Substitutions in a nanobody against a Denitrovibrio PAS domain-containing protein

The target is a PAS domain-containing protein from Denitrovibrio: MDDVCGAMVQMDLDGRIISWNQSAENILGFKEEEVLGINGVQNIFVNNVGDEDMLDVAKTGEVYYSFESYVRNSNGEMQPVALVTSPISDEEGTVTGVTILISNILLI

The starting nanobody, numbered sequentially along its chain, is: EVQLLESGGGLVQAGDSLRLSCAASGRTESINFMGWFRQAPGKEREFVAAIIWSDGTTYYADSVKGRFTISRDNAKNTVYLQMNSLKPEDTAIYYCAAFTATIDTITGPGTLNDYWGQGTQVTVSS

Backbone model:
């Protein structure tokens, strides 16, 4: 059995979830069918006050790193994670969305 | 596939300095970033500092900014944490971590894998 990888989530530029892998389900507790099409920024990658940096950074074509992020899990709890957010581009180089890699930093 | 060996912990007095080291071995070419996390008794593991392998950009938790410096030695695949002006609140087990990442914006999903050392104790007496 392979070791658990970090969670991988994809969203469009409006923050709607378009992909949710098995590791995201294992770490955060949501099944893909529960979250596809839901706004991830508003429901999972929640910022209580005025922080939209991951999508704004991605629109510039840059990778966003956060080592002190919290995400909301299926129990409604804020869970500490490390995030790496990378833009998704079409063949013309236009950013169309983001890939978010999530590591659960509480495991030893 | 990545192995981490920490060293440099110990017992010191408030105001003292310590330097932690973390040597990476194994399949180190895939490392995207390395960092330090710490865990005090009864508390959750928390971020301390990180360094991005490709360009050397550093990140720090607010509680250590100005006191701690993360650096690397590419020739030895080693990361250092220089801890100055230590406080009793810095008492914790310090864990080195290495993160490997693949991100493919066109052909498929990426992954983020994390590797951890066994930790080194830092104790700061008042």

All structures and binding outcomes here are in silico predictions, not measurements.

1. The variant with I52L in CDR2 and T105R in CDR3 is predicted to bind about as strongly as the starting nanobody. Leu52 rests against target Tyr65, as isoleucine does. Thr105 only brushes the target strand from Ser86 to Ser89, whereas Arg105 lies against target Pro87 and hydrogen-bonds to the target backbone at Gly61 and Ser89. These added contacts bring no net gain, and the starting design remains the parent sequence, on which the next variant is built.

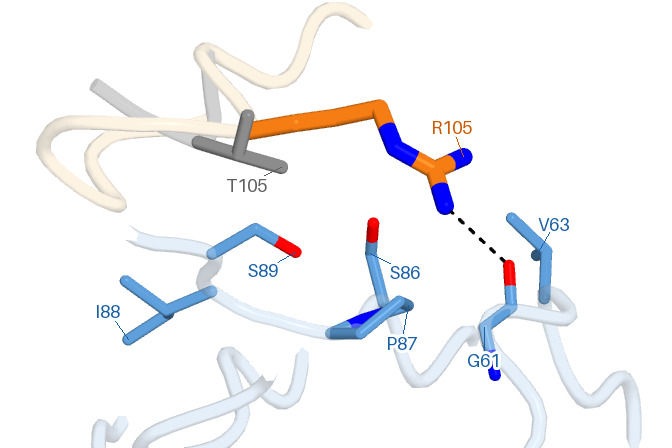
T105R is shown with the old side chain in gray, the new one in orange, and target residues, including Gly61, Pro87 and Ser89, in blue. Dashes in these pictures mark polar contacts in a single prediction; only those that persist from model to model count as bonds in the text.

2. For A101V and G110Y, both in CDR3, predicted affinity declines from the parent sequence. Both larger side chains settle against target Leu101, and Tyr110 also reaches target Ser86. Binder Ile103 loses its contacts with those same two residues, which suggests that the newcomers compete for an occupied surface. The pair is dropped.

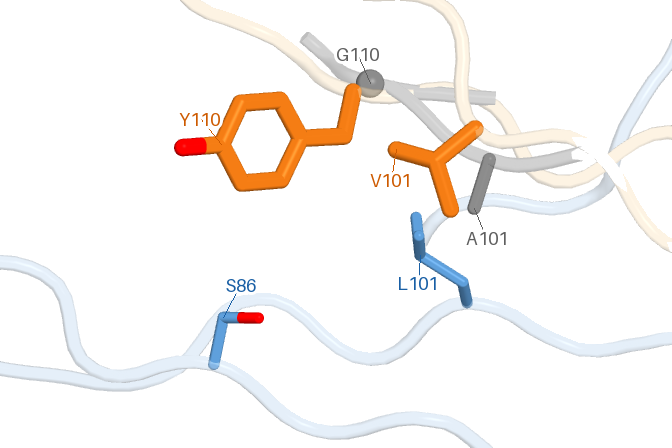
G110Y and A101V are shown with target Ser86 and Leu101.

3. With F33M in CDR1 and I103K in CDR3, the computed binding outlook is strongly negative. In the parent sequence, Phe33 nestles among target Tyr65, Phe67 and Val84, while Ile103 covers target Ser86 and Leu101. The variant cannot be placed reliably, so its contacts are unknown. Losing an aromatic ring and putting a charge beside a leucine are both plausible costs, and neither substitution is kept.

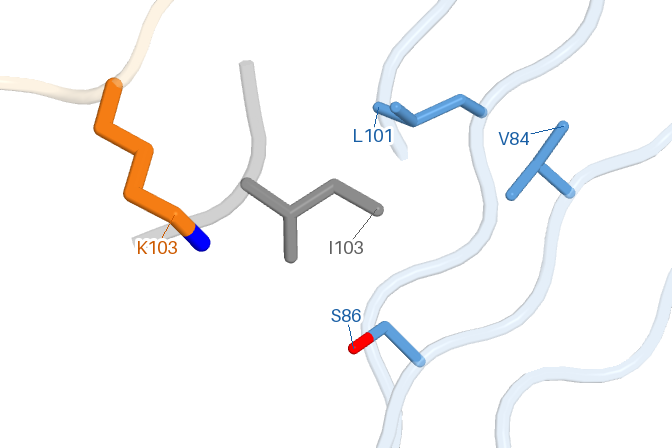
I103K is overlaid on the parent's pose beside target Val84, Ser86 and Leu101.

4. If F99L and I103K are made in CDR3, the nanobody is expected to bind far worse than the parent sequence. Again no dependable binding mode emerges. Binder Phe99 only grazes target Ser103, so suspicion falls on the lysine shared with the previous variant, although it is never tested alone. The parent sequence stands.

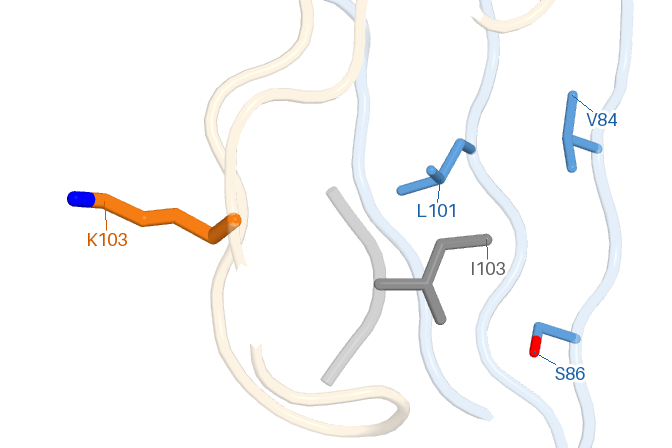
I103K is superimposed on the parent's pose with target Val84, Ser86 and Leu101.

5. The variant with F33T in CDR1 and D114E in CDR3 is predicted to bind far less strongly than the parent sequence, and is discarded. Its position on the target is uncertain. Threonine is probably too small to span target Tyr65, Phe67 and Val84 as Phe33 does, and the longer glutamate may not reproduce the hydrogen bond from Asp114 to target Ser103.

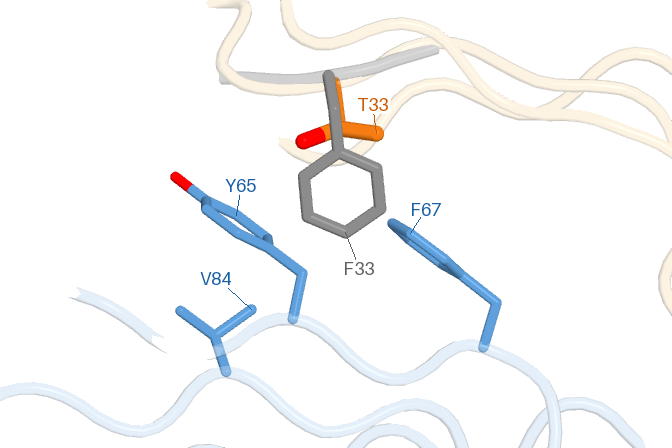
F33T is overlaid on the parent's pose among target Tyr65, Phe67 and Val84.

6. For N32S in CDR1 and S54D in CDR2, predicted affinity shows no real departure from the parent sequence, which is retained. Ser32 gives up the hydrogen bond from Asn32 to target Tyr65, and binder position 54 makes no lasting contact as either serine or aspartate. That bond therefore seems dispensable here, perhaps because water can take its place.

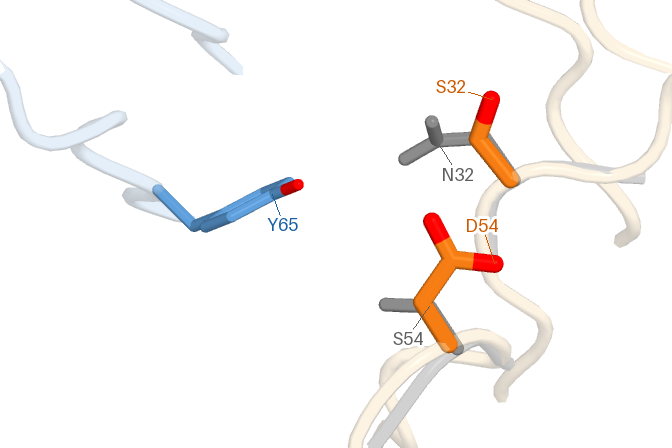
N32S and S54D are shown with target Tyr65.

7. With I52F in CDR2 and G110H in CDR3, the computed binding outlook is far poorer than for the parent sequence. Ile52 sits against target Tyr65, and Gly110 lightly touches target Met8 and Leu101. A ring at either position could crowd the interface, but the variant yields no trustworthy complex in which to check this. It is set aside.

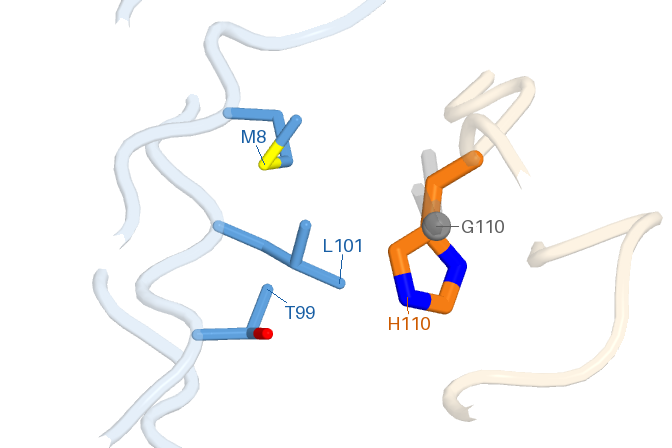
G110H is overlaid on the parent's pose near target Met8, Thr99 and Leu101.

8. If A101V and T105R are made in CDR3, the nanobody is expected to bind better than the parent sequence. Arg105 again replaces threonine's faint contacts with packing against target Pro87 and hydrogen bonds to the target backbone at Gly61 and Ser89. Val101 skims target Val84 as well as Leu101. Elsewhere, binder Trp116 gains contact with target Ile105, while binder Leu112 leaves target Val84 and binder Asp114 loses its bond to target Ser103. Each substitution has appeared with another partner without a gain, so context seems to matter. This variant becomes the parent sequence.

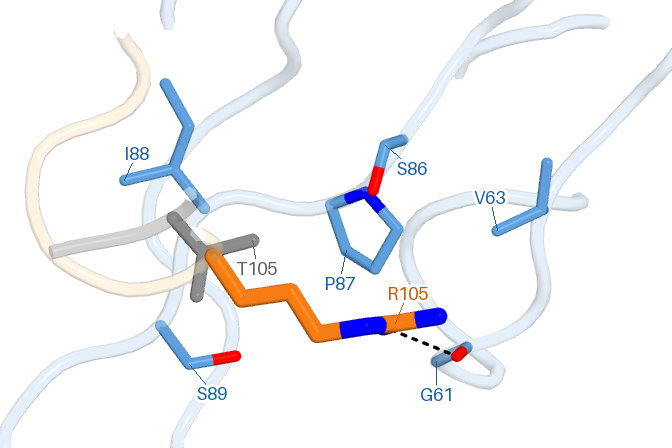
T105R is shown with target Gly61, Val63 and Ser86 through Ser89.

9. The variant with I52L in CDR2 and P109G in CDR3 is predicted to bind more strongly than the parent sequence. The contacts do not explain why: binder position 52 still leans on target Tyr65, and position 109 still just reaches target Gln10. Glycine may let the loop adopt a shape that proline forbids, but the leucine could also contribute. Both are carried forward.

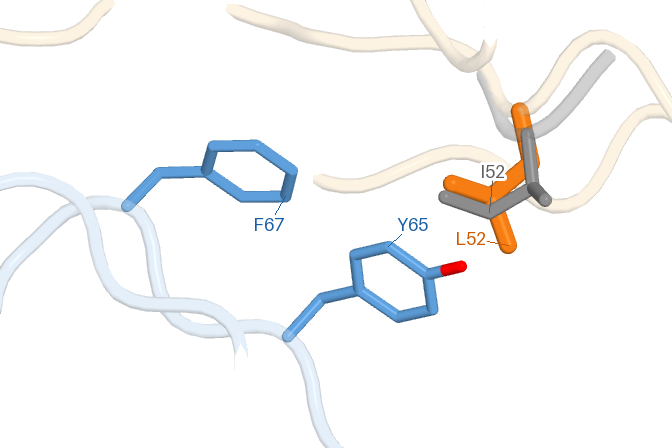
I52L is shown with target Tyr65 and Phe67.

10. For R105M and G110V in CDR3, predicted affinity falls steeply from the parent sequence, and the pair is rejected. No reliable pose is found. Methionine lacks arginine's side-chain donors for bonding to target Gly61, and valine adds a branched side chain where the loop may need glycine's small size or flexibility.

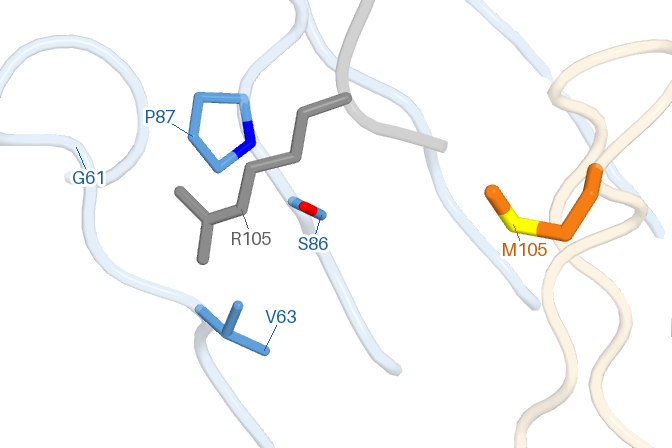
R105M is overlaid on the parent's pose with target Gly61, Val63, Ser86 and Pro87.

11. With T107I and N113S in CDR3, the computed binding outlook is strongly negative, so the parent sequence stays. Both positions remain marginal: Ile107 brushes target Gln10 and Ile88 as threonine does, and Ser113 brushes target Asp3 instead of Val4 and Cys5. The cost may be indirect. Binder Gly109 and Leu112 gain contacts, but binder Asn32, Tyr95 and Ile103 lose theirs with target Tyr65, Ile108 and Leu101, respectively.

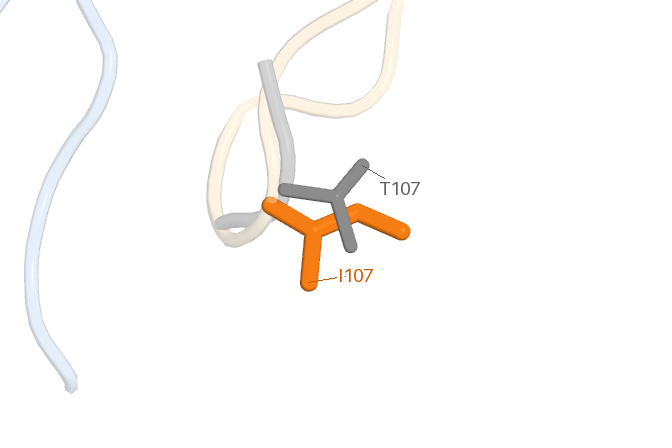
T107I is shown, with no target residue near enough to draw.

12. If V101E and R105L are made in CDR3, the nanobody is expected to bind far worse than the parent sequence. Leu105 keeps none of arginine's contacts with target Gly61, Pro87 and Ser89. Where Val101 meets target Val84, Glu101 lies against target Leu101, a poor partner for a carboxylate. Binder Thr111 and Leu112 gain some packing, but binder Ile103 comes off its patch and Leu112 loses its backbone bond to target Gly6. Either substitution could be responsible, and neither is kept.

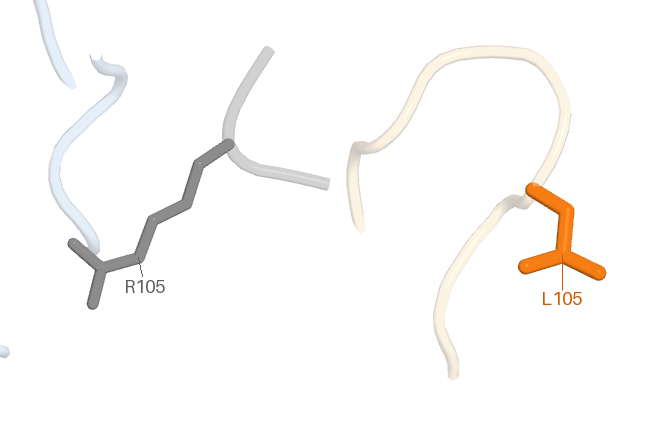
R105L is shown with the parent overlaid on the variant's pose and no target residue near enough to draw.

13. The variant with F33Y in CDR1 and I106W in CDR3 is predicted to bind far less strongly than the parent sequence, and is dropped. The contacts offer no explanation. Tyr33 keeps phenylalanine's partners, and Trp106 presses against target Ser89, Asp90 and Glu91, a region that isoleucine hardly reaches. A hydroxyl in a nonpolar site or a bulky ring against an acidic loop might cost more than the added packing returns.

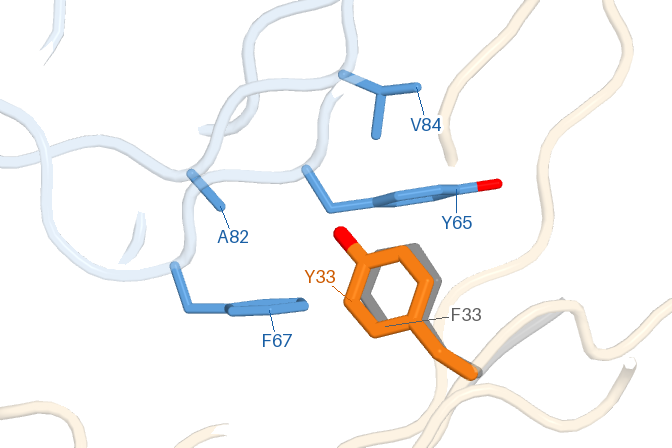
F33Y is shown with target Tyr65, Phe67, Ala82 and Val84.

14. For N32L in CDR1 and L52Y in CDR2, predicted affinity declines sharply from the parent sequence, which is retained. Both original residues engage target Tyr65, and the variant has no well-defined placement. Since Ser32 gave up the hydrogen bond without evident harm, crowding around that tyrosine seems a likelier cause than the missing bond.

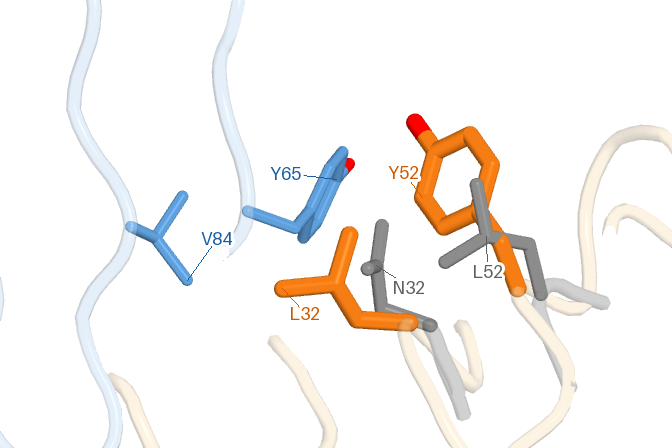
L52Y and N32L are overlaid on the parent's pose with target Tyr65 and Val84.

15. With I103L and G109P in CDR3, the computed binding outlook is far poorer than for the parent sequence. Leu103 still covers target Ser86 and Leu101, and Pro109 still grazes target Gln10. However, the nanobody shifts, and its framework residues Arg45 and Tyr95 lose target Ile108. A penalty for restoring proline would agree with variant 9, though leucine's different branching may also matter. The pair is discarded.

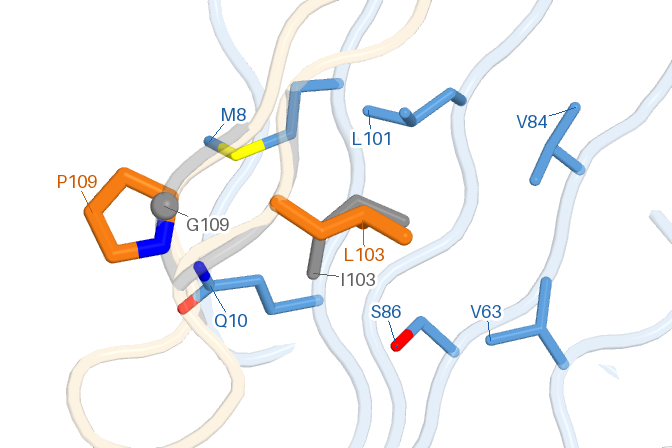
I103L and G109P are shown with target residues including Gln10, Ser86 and Leu101.

16. If I103Y and G108Y are made in CDR3, the nanobody is expected to bind far worse than the parent sequence. Neither tyrosine finds a stable partner, so Ile103's packing disappears along with Gly108's backbone hydrogen bonds to target Gln10 and Thr99. The nanobody moves, losing framework contacts with target Ile108 and the contact of its Val101 with target Val84. One or both rings probably do not fit, and the parent sequence stands.

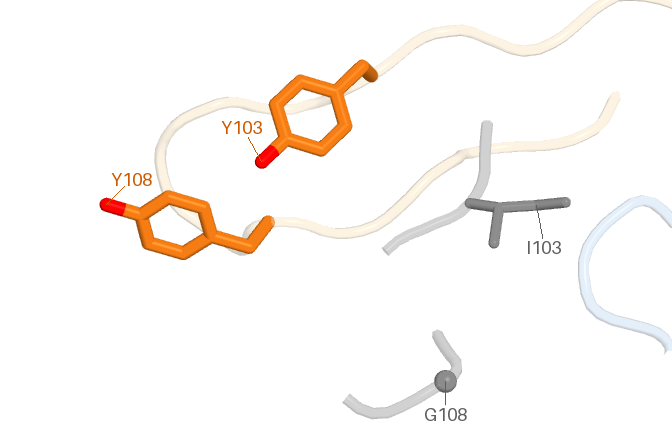
G108Y and I103Y are shown with the parent overlaid on the variant's pose and no target residue within drawing range.

17. The variant with L112M and D114S in CDR3 is predicted to bind more strongly than the parent sequence. Met112 keeps leucine's backbone bond to target Gly6 and its packing against target Leu101, Ile102 and Ser103, while its longer, flexible side chain also reaches target Val84, which binder Val101 releases. Ser114 turns aspartate's glancing contact with target Val4 into a backbone-to-backbone hydrogen bond. Binder Phe99 and Trp116 also gain contacts with target Ser103 and Ile108, respectively. The credit cannot be divided, and both substitutions enter the parent sequence.

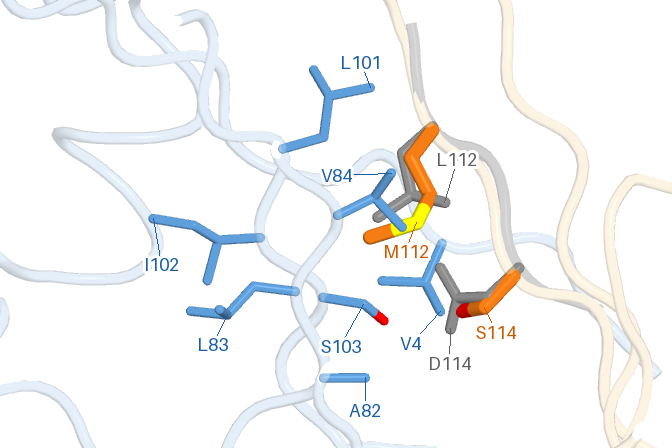
L112M and D114S are shown with target residues including Val4, Val84, Leu101 and Ser103.

18. For G108V and N113A in CDR3, predicted affinity declines from the parent sequence. Val108 adds packing against target Gln10 and Ile88 and keeps the backbone bond to Gln10, but loses the one to target Thr99. Ala113 sits more firmly on target Val4 than asparagine does, yet binder Ser114 loses its bond to that residue. Although binder Val101 regains target Val84, the extra packing apparently does not repay the lost hydrogen bonds. Neither substitution is kept.

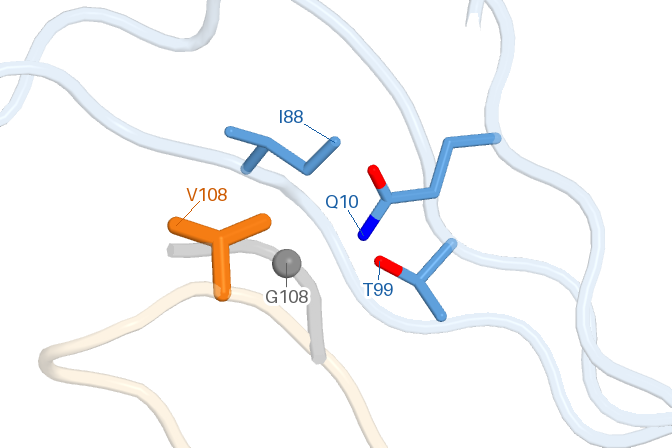
G108V is shown with target Gln10, Ile88 and Thr99.

The best design is variant 17, which carries I52L, A101V, T105R, P109G, L112M and D114S. It is predicted to bind far better than the starting nanobody, and its interface is modelled with confidence.

Its sequence is: EVQLLESGGGLVQAGDSLRLSCAASGRTESINFMGWFRQAPGKEREFVAAILWSDGTTYYADSVKGRFTISRDNAKNTVYLQMNSLKPEDTAIYYCAAFTVTIDRITGGGTMNSYWGQGTQVTVSS

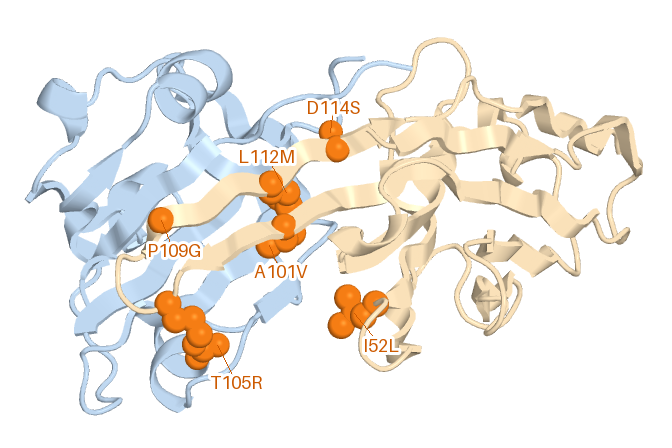
The final complex is shown with the target in pale blue, the binder in pale orange, and side chains that differ from the start as orange spheres.

The predictions favor a binder that covers this target's nonpolar surfaces with closely fitting side chains. Around target Tyr65 and Phe67, that means aromatic Phe33, Phe47 and Tyr59, small Ala50, and an aliphatic residue at binder position 52. Across target Val84, Ser86 and Leu101, it means hydrophobic Ile103 and Met112, with a compact valine at binder position 101. Framework residues Phe37, Arg45, Tyr95 and Trp116 cover target Ile105 and Ile108.

The predictions also favor a CDR3 held by hydrogen bonds, largely through its backbone, with a long donor side chain at Arg105, glycine at binder positions 108 and 109, and a small, neutral Ser114. They argue against charge at binder positions 101 and 103, rings at 52, replacing Phe33, and adding side chains at 108 or 110, although each warning rests on paired substitutions. Added packing alone is a poor guide to predicted affinity, especially when it displaces Ile103 or costs a backbone hydrogen bond.